# Antibody Fv variants against large ribosomal subunit protein uL23c

The starting design was an antibody Fv modelled against large ribosomal subunit protein uL23c, which it gripped mainly through its heavy chain.

Target: MQIDTEIIKKPLLSDKTLRLINNNQYSFLVTKKSNKIEIKAAIEKLFNVKIKKVNTITRPIKQRRIGRFIGTKPLFKKAIITLEPNQKIQLFQEE

Starting design: VH: QVQLVQSGAEVKKPGSSVKVSCKASGYTFTFDRISWVRQAPGQGLEYLGYINLLEDKTNYNEKFKGRVTITADKSTSTAYMELSSLRSEDTAVYYCARTRNITGPGQPDQVWGQGTMVTVSS VL: DVVMTQSPLSLPVTLGQPASISCRSSQSLVDSNGNTYLNWFQQRPGQSPRRLIYKVSNRDSGVPDRFSGSGSGTDFTLKISRVEAEDVGVYYCMQSLGGQRTFGQGTKLEIK

This is the structural model for those sequences.
Amino acid sequence: MQIDTEIIKKPLLSDKTLRLINNNQYSFLVTKKSNKIEIKAAIEKLFNVKIKKVNTITRPIKQRRIGRFIGTKPLFKKAIITLEPNQKIQLFQEE
Amino acid sequence: QVQLVQSGAEVKKPGSSVKVSCKASGYTFTFDRISWVRQAPGQGLEYLGYINLLEDKTNYNEKFKGRVTITADKSTSTAYMELSSLRSEDTAVYYCARTRNITGPGQPDQVWGQGTMVTVSS
Amino acid sequence: DVVMTQSPLSLPVTLGQPASISCRSSQSLVDSNGNTYLNWFQQRPGQSPRRLIYKVSNRDSGVPDRFSGSGSGTDFTLKISRVEAEDVGVYYCMQSLGGQRTFGQGTKLEIK
């Protein structure tokens, strides 16, 4: 089966996630139906790295109020990958 | 492997505009920066501008005085460069090039299109 | 404007011998983080340009190790340890500091 790299949508680049890079941890927005095995395979293919572990978080984006009732919004999934030692993903290759 | 395929050659009259396309295949388009460079016959390379698809930001060479506009359509993985108010000096081969904003070890991080000849003649 | 000046502009080289191309910038290419934004490109006859070196000394993927870059501040050098027939073409340096990009004039490498 082909590895689906399209499940990896974009890097998450907040102050907090950028600081985690010092701990060899990288955060990505992924499709909500993806699992840890698929995410690991996709990242390893995309960036030619070896992953030590993948943690995922699936949360509602926000509750929305519509009149007098509350609706749910589409979920997104965040993946936090930890690379094996001496592995690195370089962000912002140049200006 | 990543490939960039550009639109075909064009012949234009002075004062008109040209829009060159650059279609990316085989990779995730939104992680990239797409740059545009031209080369007049027998001359060196000249930078036009880029679009950073991760941040949706553009940068332009000031020499072109706002004549260049760079856009992209993420749904088709295609970048565009439009040059307006064409002059005979704009006759050149126009190249697009892709640089990844995010790379791992040993990865090719720049790929070039085949070039598009634009001829501006009266 | 940052001006990039290459030397020599024409470089005839005997097959198998080393070649060296100089590039000088009109101002420092070092940013506040200490990164230096000098790149080298190759354009073989009839082909699109290809990046060889980025950030002074880093080879792009698939670039043979006979190509090396060095330098600092405003003075930079591209070296080819043993010129092969496939190395014929024009070589450009380019600065990419601060989002604006400027190429050198090019150095045409030919086999004697």

Every structure and every change in binding described here came from computation, with nothing measured at the bench. Residues are numbered sequentially along each chain rather than by an antibody scheme, and the binder's are marked heavy or light.

CDR-H3 sat at the centre. Heavy Asn101 and Thr103 paired their backbones with target Phe92 and Gln90, while heavy Ile102 rested against target Pro11, Phe47 and Leu91. Heavy Pro105 and Gln107 met the target stretch from Leu46 to Val49. Nearby, heavy Phe31 covered target Ile8 through Pro11 and Phe47, and heavy Leu54 also touched Pro11. Heavy Arg33, light Tyr37 and light Arg51 met the target's acidic tail, Glu94 and Glu95.

## 1. Heavy T30R

With heavy T30R in CDR-H1, the design was predicted to bind better than the start. Threonine had only grazed target Lys9. The longer, positively charged arginine formed a salt bridge with target Glu6 and hydrogen bonds to the backbone of target Thr5 and Ile8, which probably explained the gain. Heavy Tyr27 also picked up contacts with target Thr5 and Lys45. This became the running best.

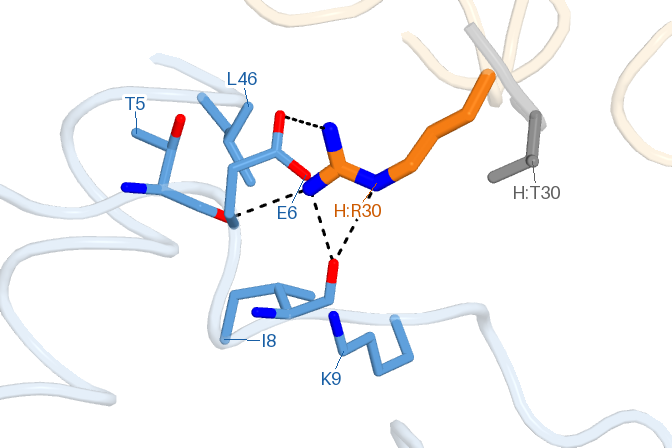
Heavy T30R, with the old side chain in gray, the new one in orange, and target residues including Thr5, Glu6 and Ile8 in blue. Here and below, any dashes link polar atoms that lie close in one sampled model; the text counts only contacts that most of the models share.

## 2. Heavy N52Q

Heavy N52Q in CDR-H2 brought a large predicted loss and was dropped. Neither amide touched the target steadily, but heavy Leu54 came away from target Pro11, and heavy Tyr27 lost its hydrogen bond to target Lys45. The extra methylene may have disturbed how CDR-H2 sat.

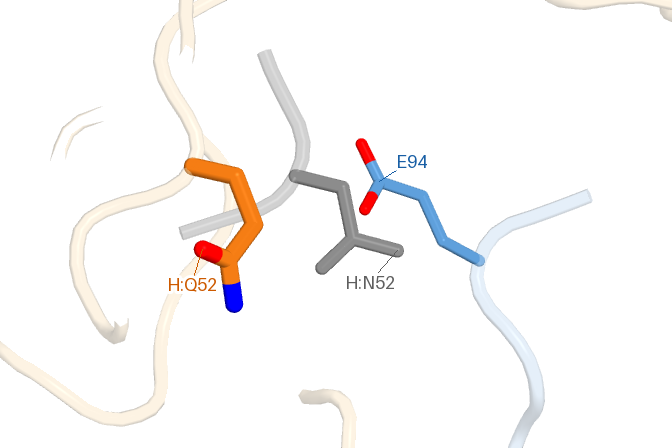
Heavy N52Q, shown with target Glu94.

## 3. Heavy P105I

The CDR-H3 swap heavy P105I was expected to give a much weaker binder. Proline had lain against target Val49, its backbone hydrogen-bonded to target Asn48. Isoleucine engaged target Lys88 instead, and hydrogen bonds from heavy Gln107 to target Leu46 and heavy Tyr27 to target Lys45 disappeared. The proline ring probably held this turn in position, and it was retained.

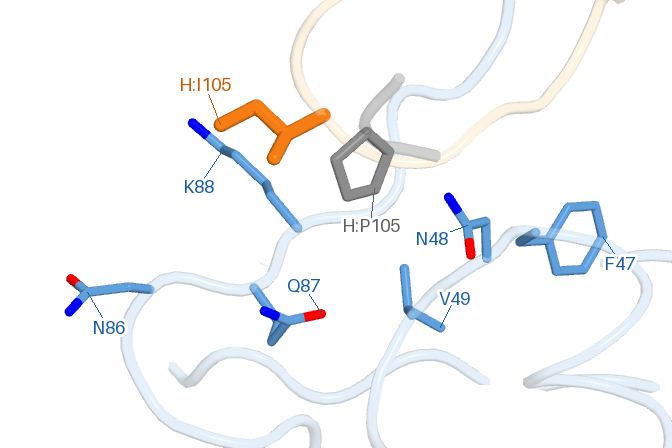
Heavy P105I among target Phe47, Asn48, Val49 and Lys88.

## 4. Heavy R100P

Predicted binding was stronger with heavy R100P in CDR-H3. Arginine had only brushed target Leu46, and proline did no more at target Phe92. Further along the loop, however, heavy Ile102 gained contacts with target Phe28 and Ile89, although heavy Tyr27 and Gln107 left target Thr5 and Asn48. Proline restricts the backbone and may have favored a loop shape that seated the isoleucine more deeply. The running best now carried heavy T30R + R100P.

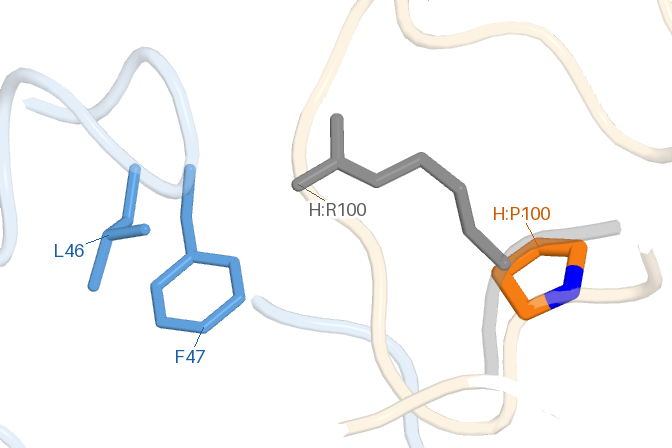
Heavy R100P, shown with target Leu46 and Phe47.

## 5. Heavy N101I + P108N

Heavy N101I + P108N, both in CDR-H3, was predicted to bind worse. Isoleucine kept the backbone bond to target Phe92, and the new heavy Asn108 leaned on that residue, where proline had made no lasting contact. Meanwhile, heavy Pro105 lost its hold on target Asn48 and Val49. This design alone could not separate the swaps, and neither was kept.

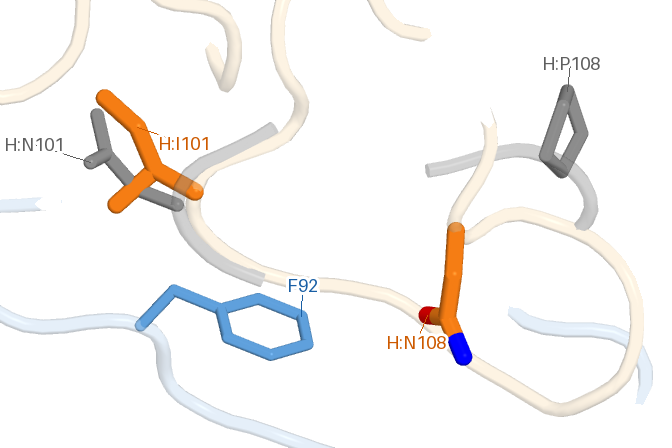
Heavy N101I + P108N, shown with target Phe92.

## 6. Heavy D32L + N101I

Combining heavy D32L + N101I gave a predicted loss. Heavy position 32, in CDR-H1, had no stable target contact with either side chain. Heavy Ile101 added a backbone bond to target Gln93 and packing against Phe92, but heavy Ile102 withdrew from target Phe28 and Ile89. That shallower seating may have outweighed the additions. The running best stood.

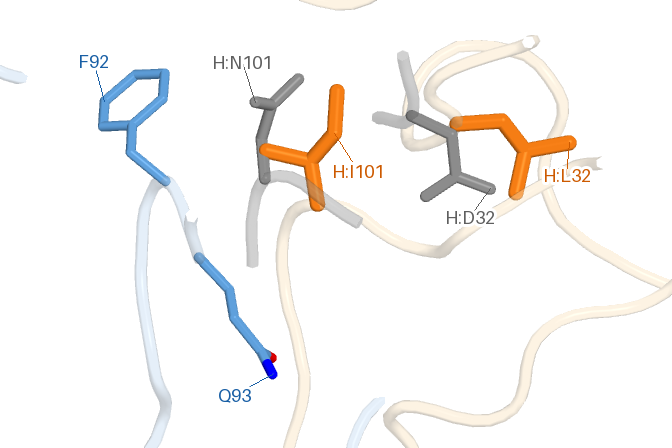
Heavy D32L + N101I, shown with target Phe92 and Gln93.

## 7. Heavy P108N

On its own, heavy P108N left predicted binding about the same and was not adopted. Neither residue held a consistent contact with the target. This tolerance pointed to heavy N101I as the likelier cause of the loss in design 5.

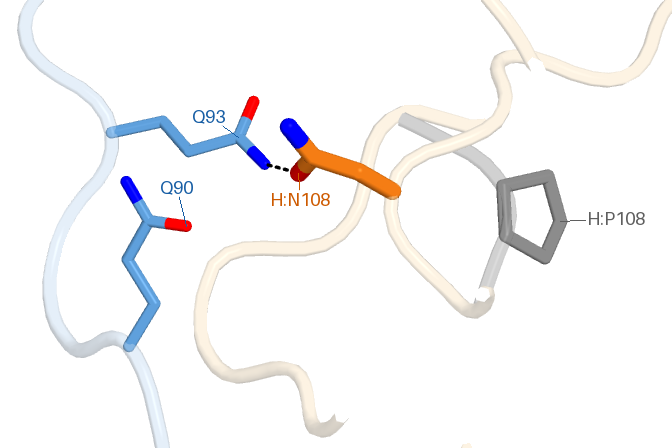
Heavy P108N, shown with target Gln90 and Gln93.

## 8. Heavy P100R + N101V

Predicted binding was far weaker with heavy P100R + N101V. The restored arginine skimmed target Leu46, Phe47 and Phe92, and valine preserved the backbone bond to Phe92. Heavy Ile102 lost target Phe28 and Ile89, the contacts that had arrived with heavy Pro100. Undoing that earlier swap plausibly accounted for part of the loss, though the valine's share was unknown. Both swaps were discarded.

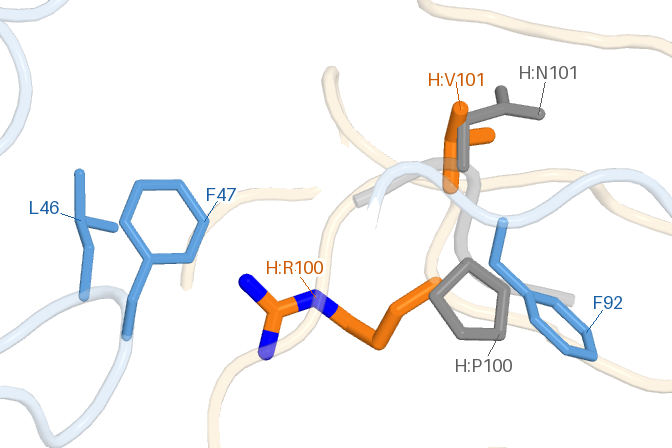
Heavy P100R + N101V, shown with target Leu46, Phe47 and Phe92.

## 9. Heavy N52Q + N101I

The design with heavy N52Q + N101I was expected to be a weaker binder and was set aside. Heavy position 52 lost a faint contact with target Glu94, while heavy position 101 stayed paired with target Phe92. Heavy Arg33 even gained a hydrogen bond to the target's Glu94 backbone, so the contacts did not explain the result.

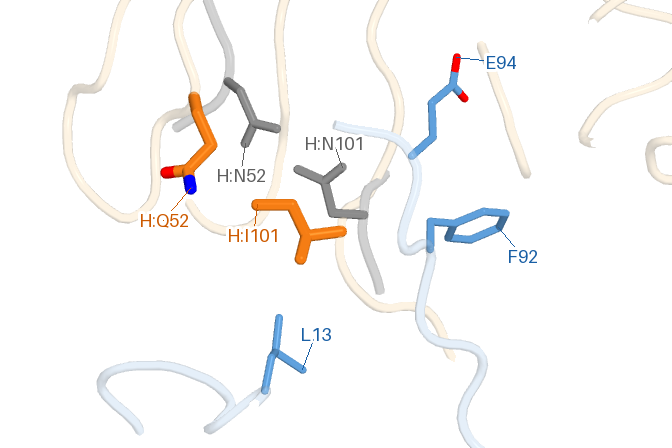
Heavy N52Q + N101I, shown with target Leu13, Phe92 and Glu94.

## 10. Heavy N101M + light Y37K

Heavy N101M + light Y37K produced a predicted loss. In CDR-L1, lysine only grazed target Glu95, as tyrosine had, forming no salt bridge despite its charge. Methionine kept the backbone bond to target Phe92 and added packing there, but heavy Ile102 again slipped from target Phe28 and Ile89, a possible cause. Neither swap was carried forward.

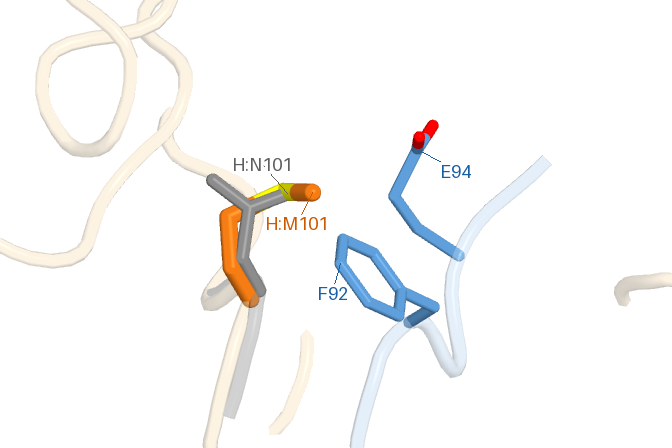
Heavy N101M, shown with target Phe92 and Glu94.

## 11. Heavy P100Y

With heavy P100Y, the Fv was predicted to bind worse, so proline stayed. Both residues made only glancing contact with target Phe92, leaving no explanation at the interface itself. That arginine and tyrosine both trailed proline suggested a role in shaping the loop.

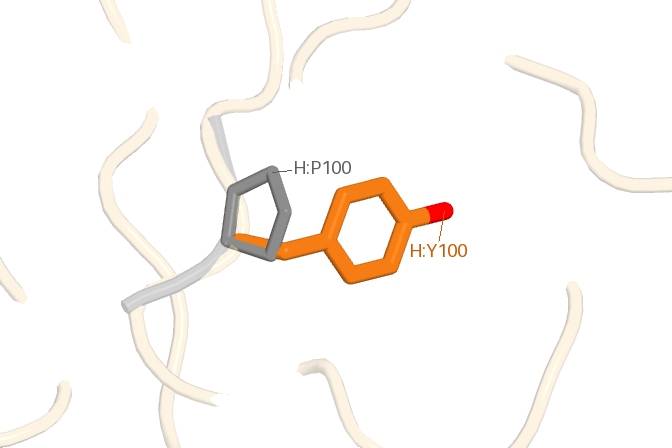
Heavy P100Y, with no target residue near enough to be drawn.

## 12. Heavy I102Y

Heavy I102Y caused a large predicted loss and was rejected. Isoleucine had nestled among target Pro11, Phe28, Phe47, Ile89 and Leu91. Tyrosine kept most of these neighbors but traded target Phe28 for Leu13. Its long, flat ring and polar hydroxyl probably fitted this hydrophobic pocket less well than a compact, branched side chain.

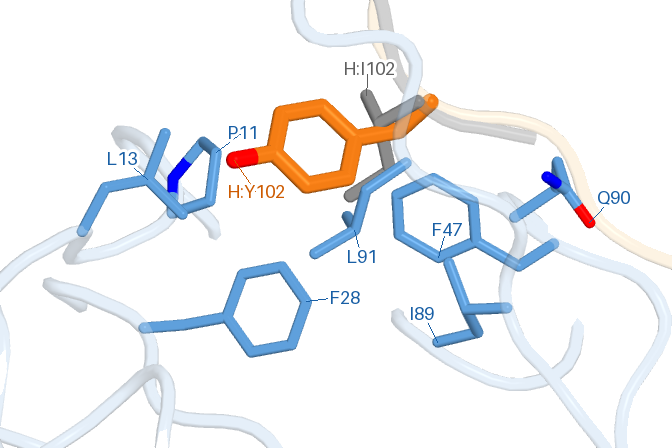
Heavy I102Y among target Pro11, Leu13, Phe28, Phe47, Ile89 and Leu91.

## 13. Heavy G104A

Predicted binding was weaker after heavy G104A in CDR-H3. Glycine had lightly touched target Phe47 and Lys88. Alanine pressed against Phe47, but heavy Ile102 lost target Phe28 and Ile89, and heavy Pro105 lost target Val49. Even a methyl group may have crowded the turn or limited its backbone angles. Glycine was retained.

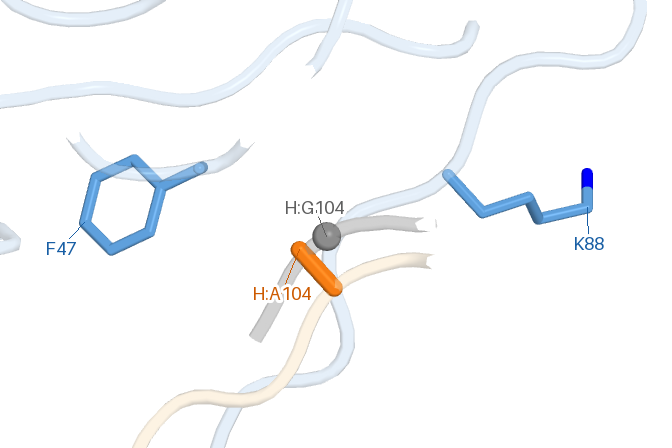
Heavy G104A, shown with target Phe47 and Lys88.

## 14. Heavy R30K

Heavy R30K made little difference to predicted binding. Lysine preserved the salt bridge to target Glu6 and the hydrogen bond to the Ile8 backbone, while giving up the bond to target Thr5. A long, positive side chain therefore seemed to be the main requirement. The running best kept arginine.

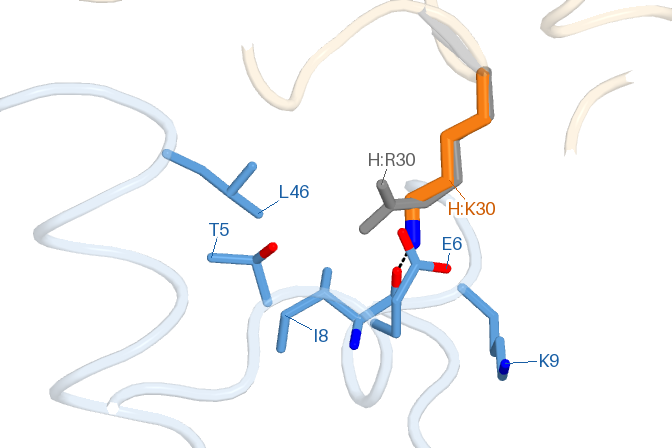
Heavy R30K, shown with target Thr5, Glu6 and Ile8.

## 15. Heavy N101V + P105A

Heavy N101V + P105A was predicted to bind far worse and went no further. Valine maintained the backbone pairing with target Phe92. Alanine gave up proline's contacts with target Asn48 and Val49, merely brushing Phe47, Lys88 and Gln90, and heavy Gln107 let go of target Leu46 and Phe47. The resemblance to design 3 suggested a need for heavy Pro105, although valine may have contributed.

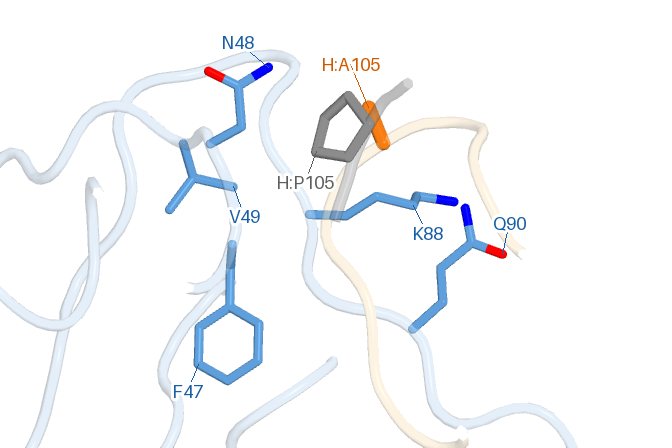
Heavy P105A, shown with target Phe47, Asn48, Val49, Lys88 and Gln90.

## 16. Heavy Y27H + Q107S

The design with heavy Y27H + Q107S was expected to be a stronger binder, though both positions lost contact. In CDR-H1, tyrosine had rested on target Lys45, which histidine only skimmed. In CDR-H3, serine gave up glutamine's contacts with target Leu46 and Phe47, and heavy Pro105 lost its bond to target Asn48.

In exchange, the backbones of heavy Gly104 and Gly106 hydrogen-bonded to target Gln90, and heavy Pro108 settled against target Phe92. The loop may have shifted into a better fit, but neither swap could be credited alone. Both joined the running best.

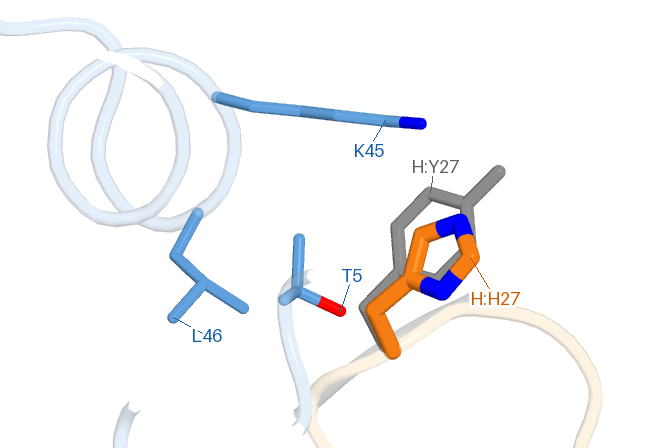
Heavy Y27H, shown with target Thr5, Lys45 and Leu46.

## 17. Heavy N52Q

On the updated running best, heavy N52Q gave a predicted loss and was not kept. The position still lacked any lasting target contact. Heavy Arg33 stopped packing against target Glu94, while heavy Asn101 gained a hydrogen bond to the target's Phe92 backbone. As in design 2, the cost appeared to be indirect.

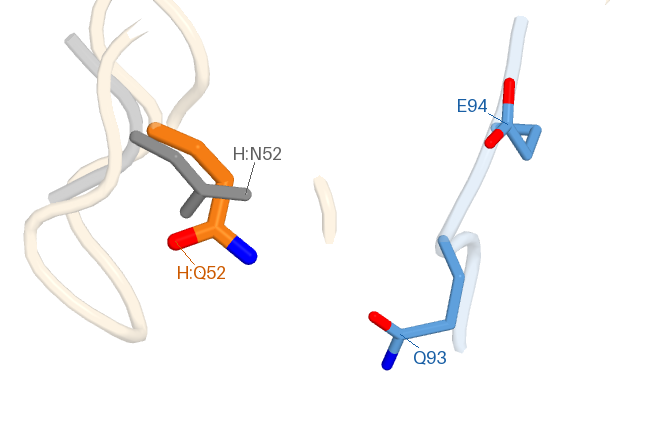
Heavy N52Q, shown with target Gln93 and Glu94.

## 18. Heavy N101I

Heavy N101I alone was predicted to bind worse, so asparagine remained. The backbone bond to target Phe92 survived and heavy Phe31 gained target Lys9, but light Tyr37 and light Arg101 lost their packing and salt bridge, respectively, with target Glu94. A hydrophobic side chain may suit this spot near the acidic tail poorly, consistent with the losses in every combination that placed isoleucine, valine or methionine here.

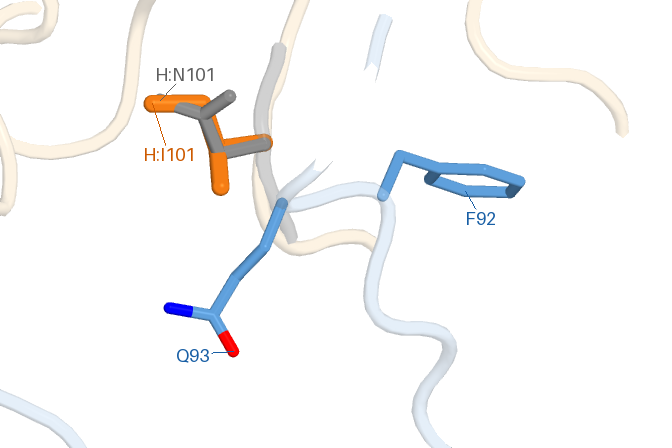
Heavy N101I, shown with target Phe92 and Gln93.

## The best design and what the target favors

Design 16 was the best overall. It carried heavy Y27H + T30R + R100P + Q107S with an unchanged light chain, and was predicted to bind far better than the start, with a confidently modelled interface.

Final design: VH: QVQLVQSGAEVKKPGSSVKVSCKASGHTFRFDRISWVRQAPGQGLEYLGYINLLEDKTNYNEKFKGRVTITADKSTSTAYMELSSLRSEDTAVYYCARTPNITGPGSPDQVWGQGTMVTVSS VL: DVVMTQSPLSLPVTLGQPASISCRSSQSLVDSNGNTYLNWFQQRPGQSPRRLIYKVSNRDSGVPDRFSGSGSGTDFTLKISRVEAEDVGVYYCMQSLGGQRTFGQGTKLEIK

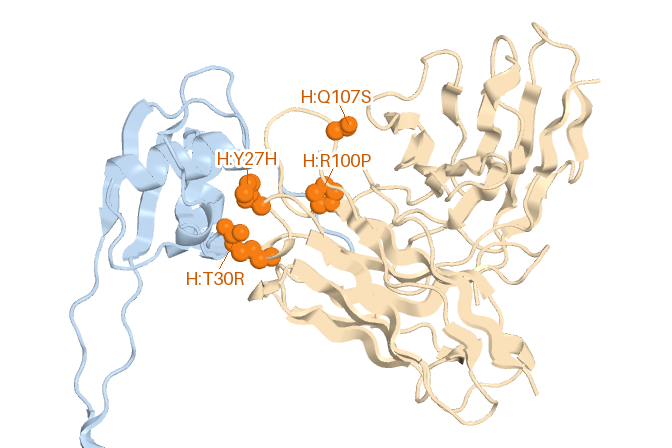
The whole final complex, with the target in pale blue, the binder in pale orange, and side chains that differ from the start as orange spheres.

The predictions favored a CDR-H3 that paired the backbones of heavy Asn101 and Thr103 with target Phe92 and Gln90, and seated the aliphatic heavy Ile102 among target Pro11, Phe28, Phe47, Ile89 and Leu91. Heavy Pro100, Gly104 and Pro105 appeared to support that shape. Heavy His27 and Ser107, both smaller than the residues they replaced, were favored as a pair.

Around this core, the predictions favored a long positive side chain, arginine or lysine, at heavy position 30 facing target Glu6. In the final model, heavy Arg33 and light Arg101 formed salt bridges with target Glu94, and heavy Phe31 and Leu54 covered target Pro11, though none of these was varied.

The swaps to avoid, by these predictions, were tyrosine at heavy 102, hydrophobic replacements for heavy Asn101, glutamine at heavy 52, and loss of heavy Pro100, Gly104 or Pro105. A new local contact did not improve predicted binding when heavy Ile102 lost depth in its pocket.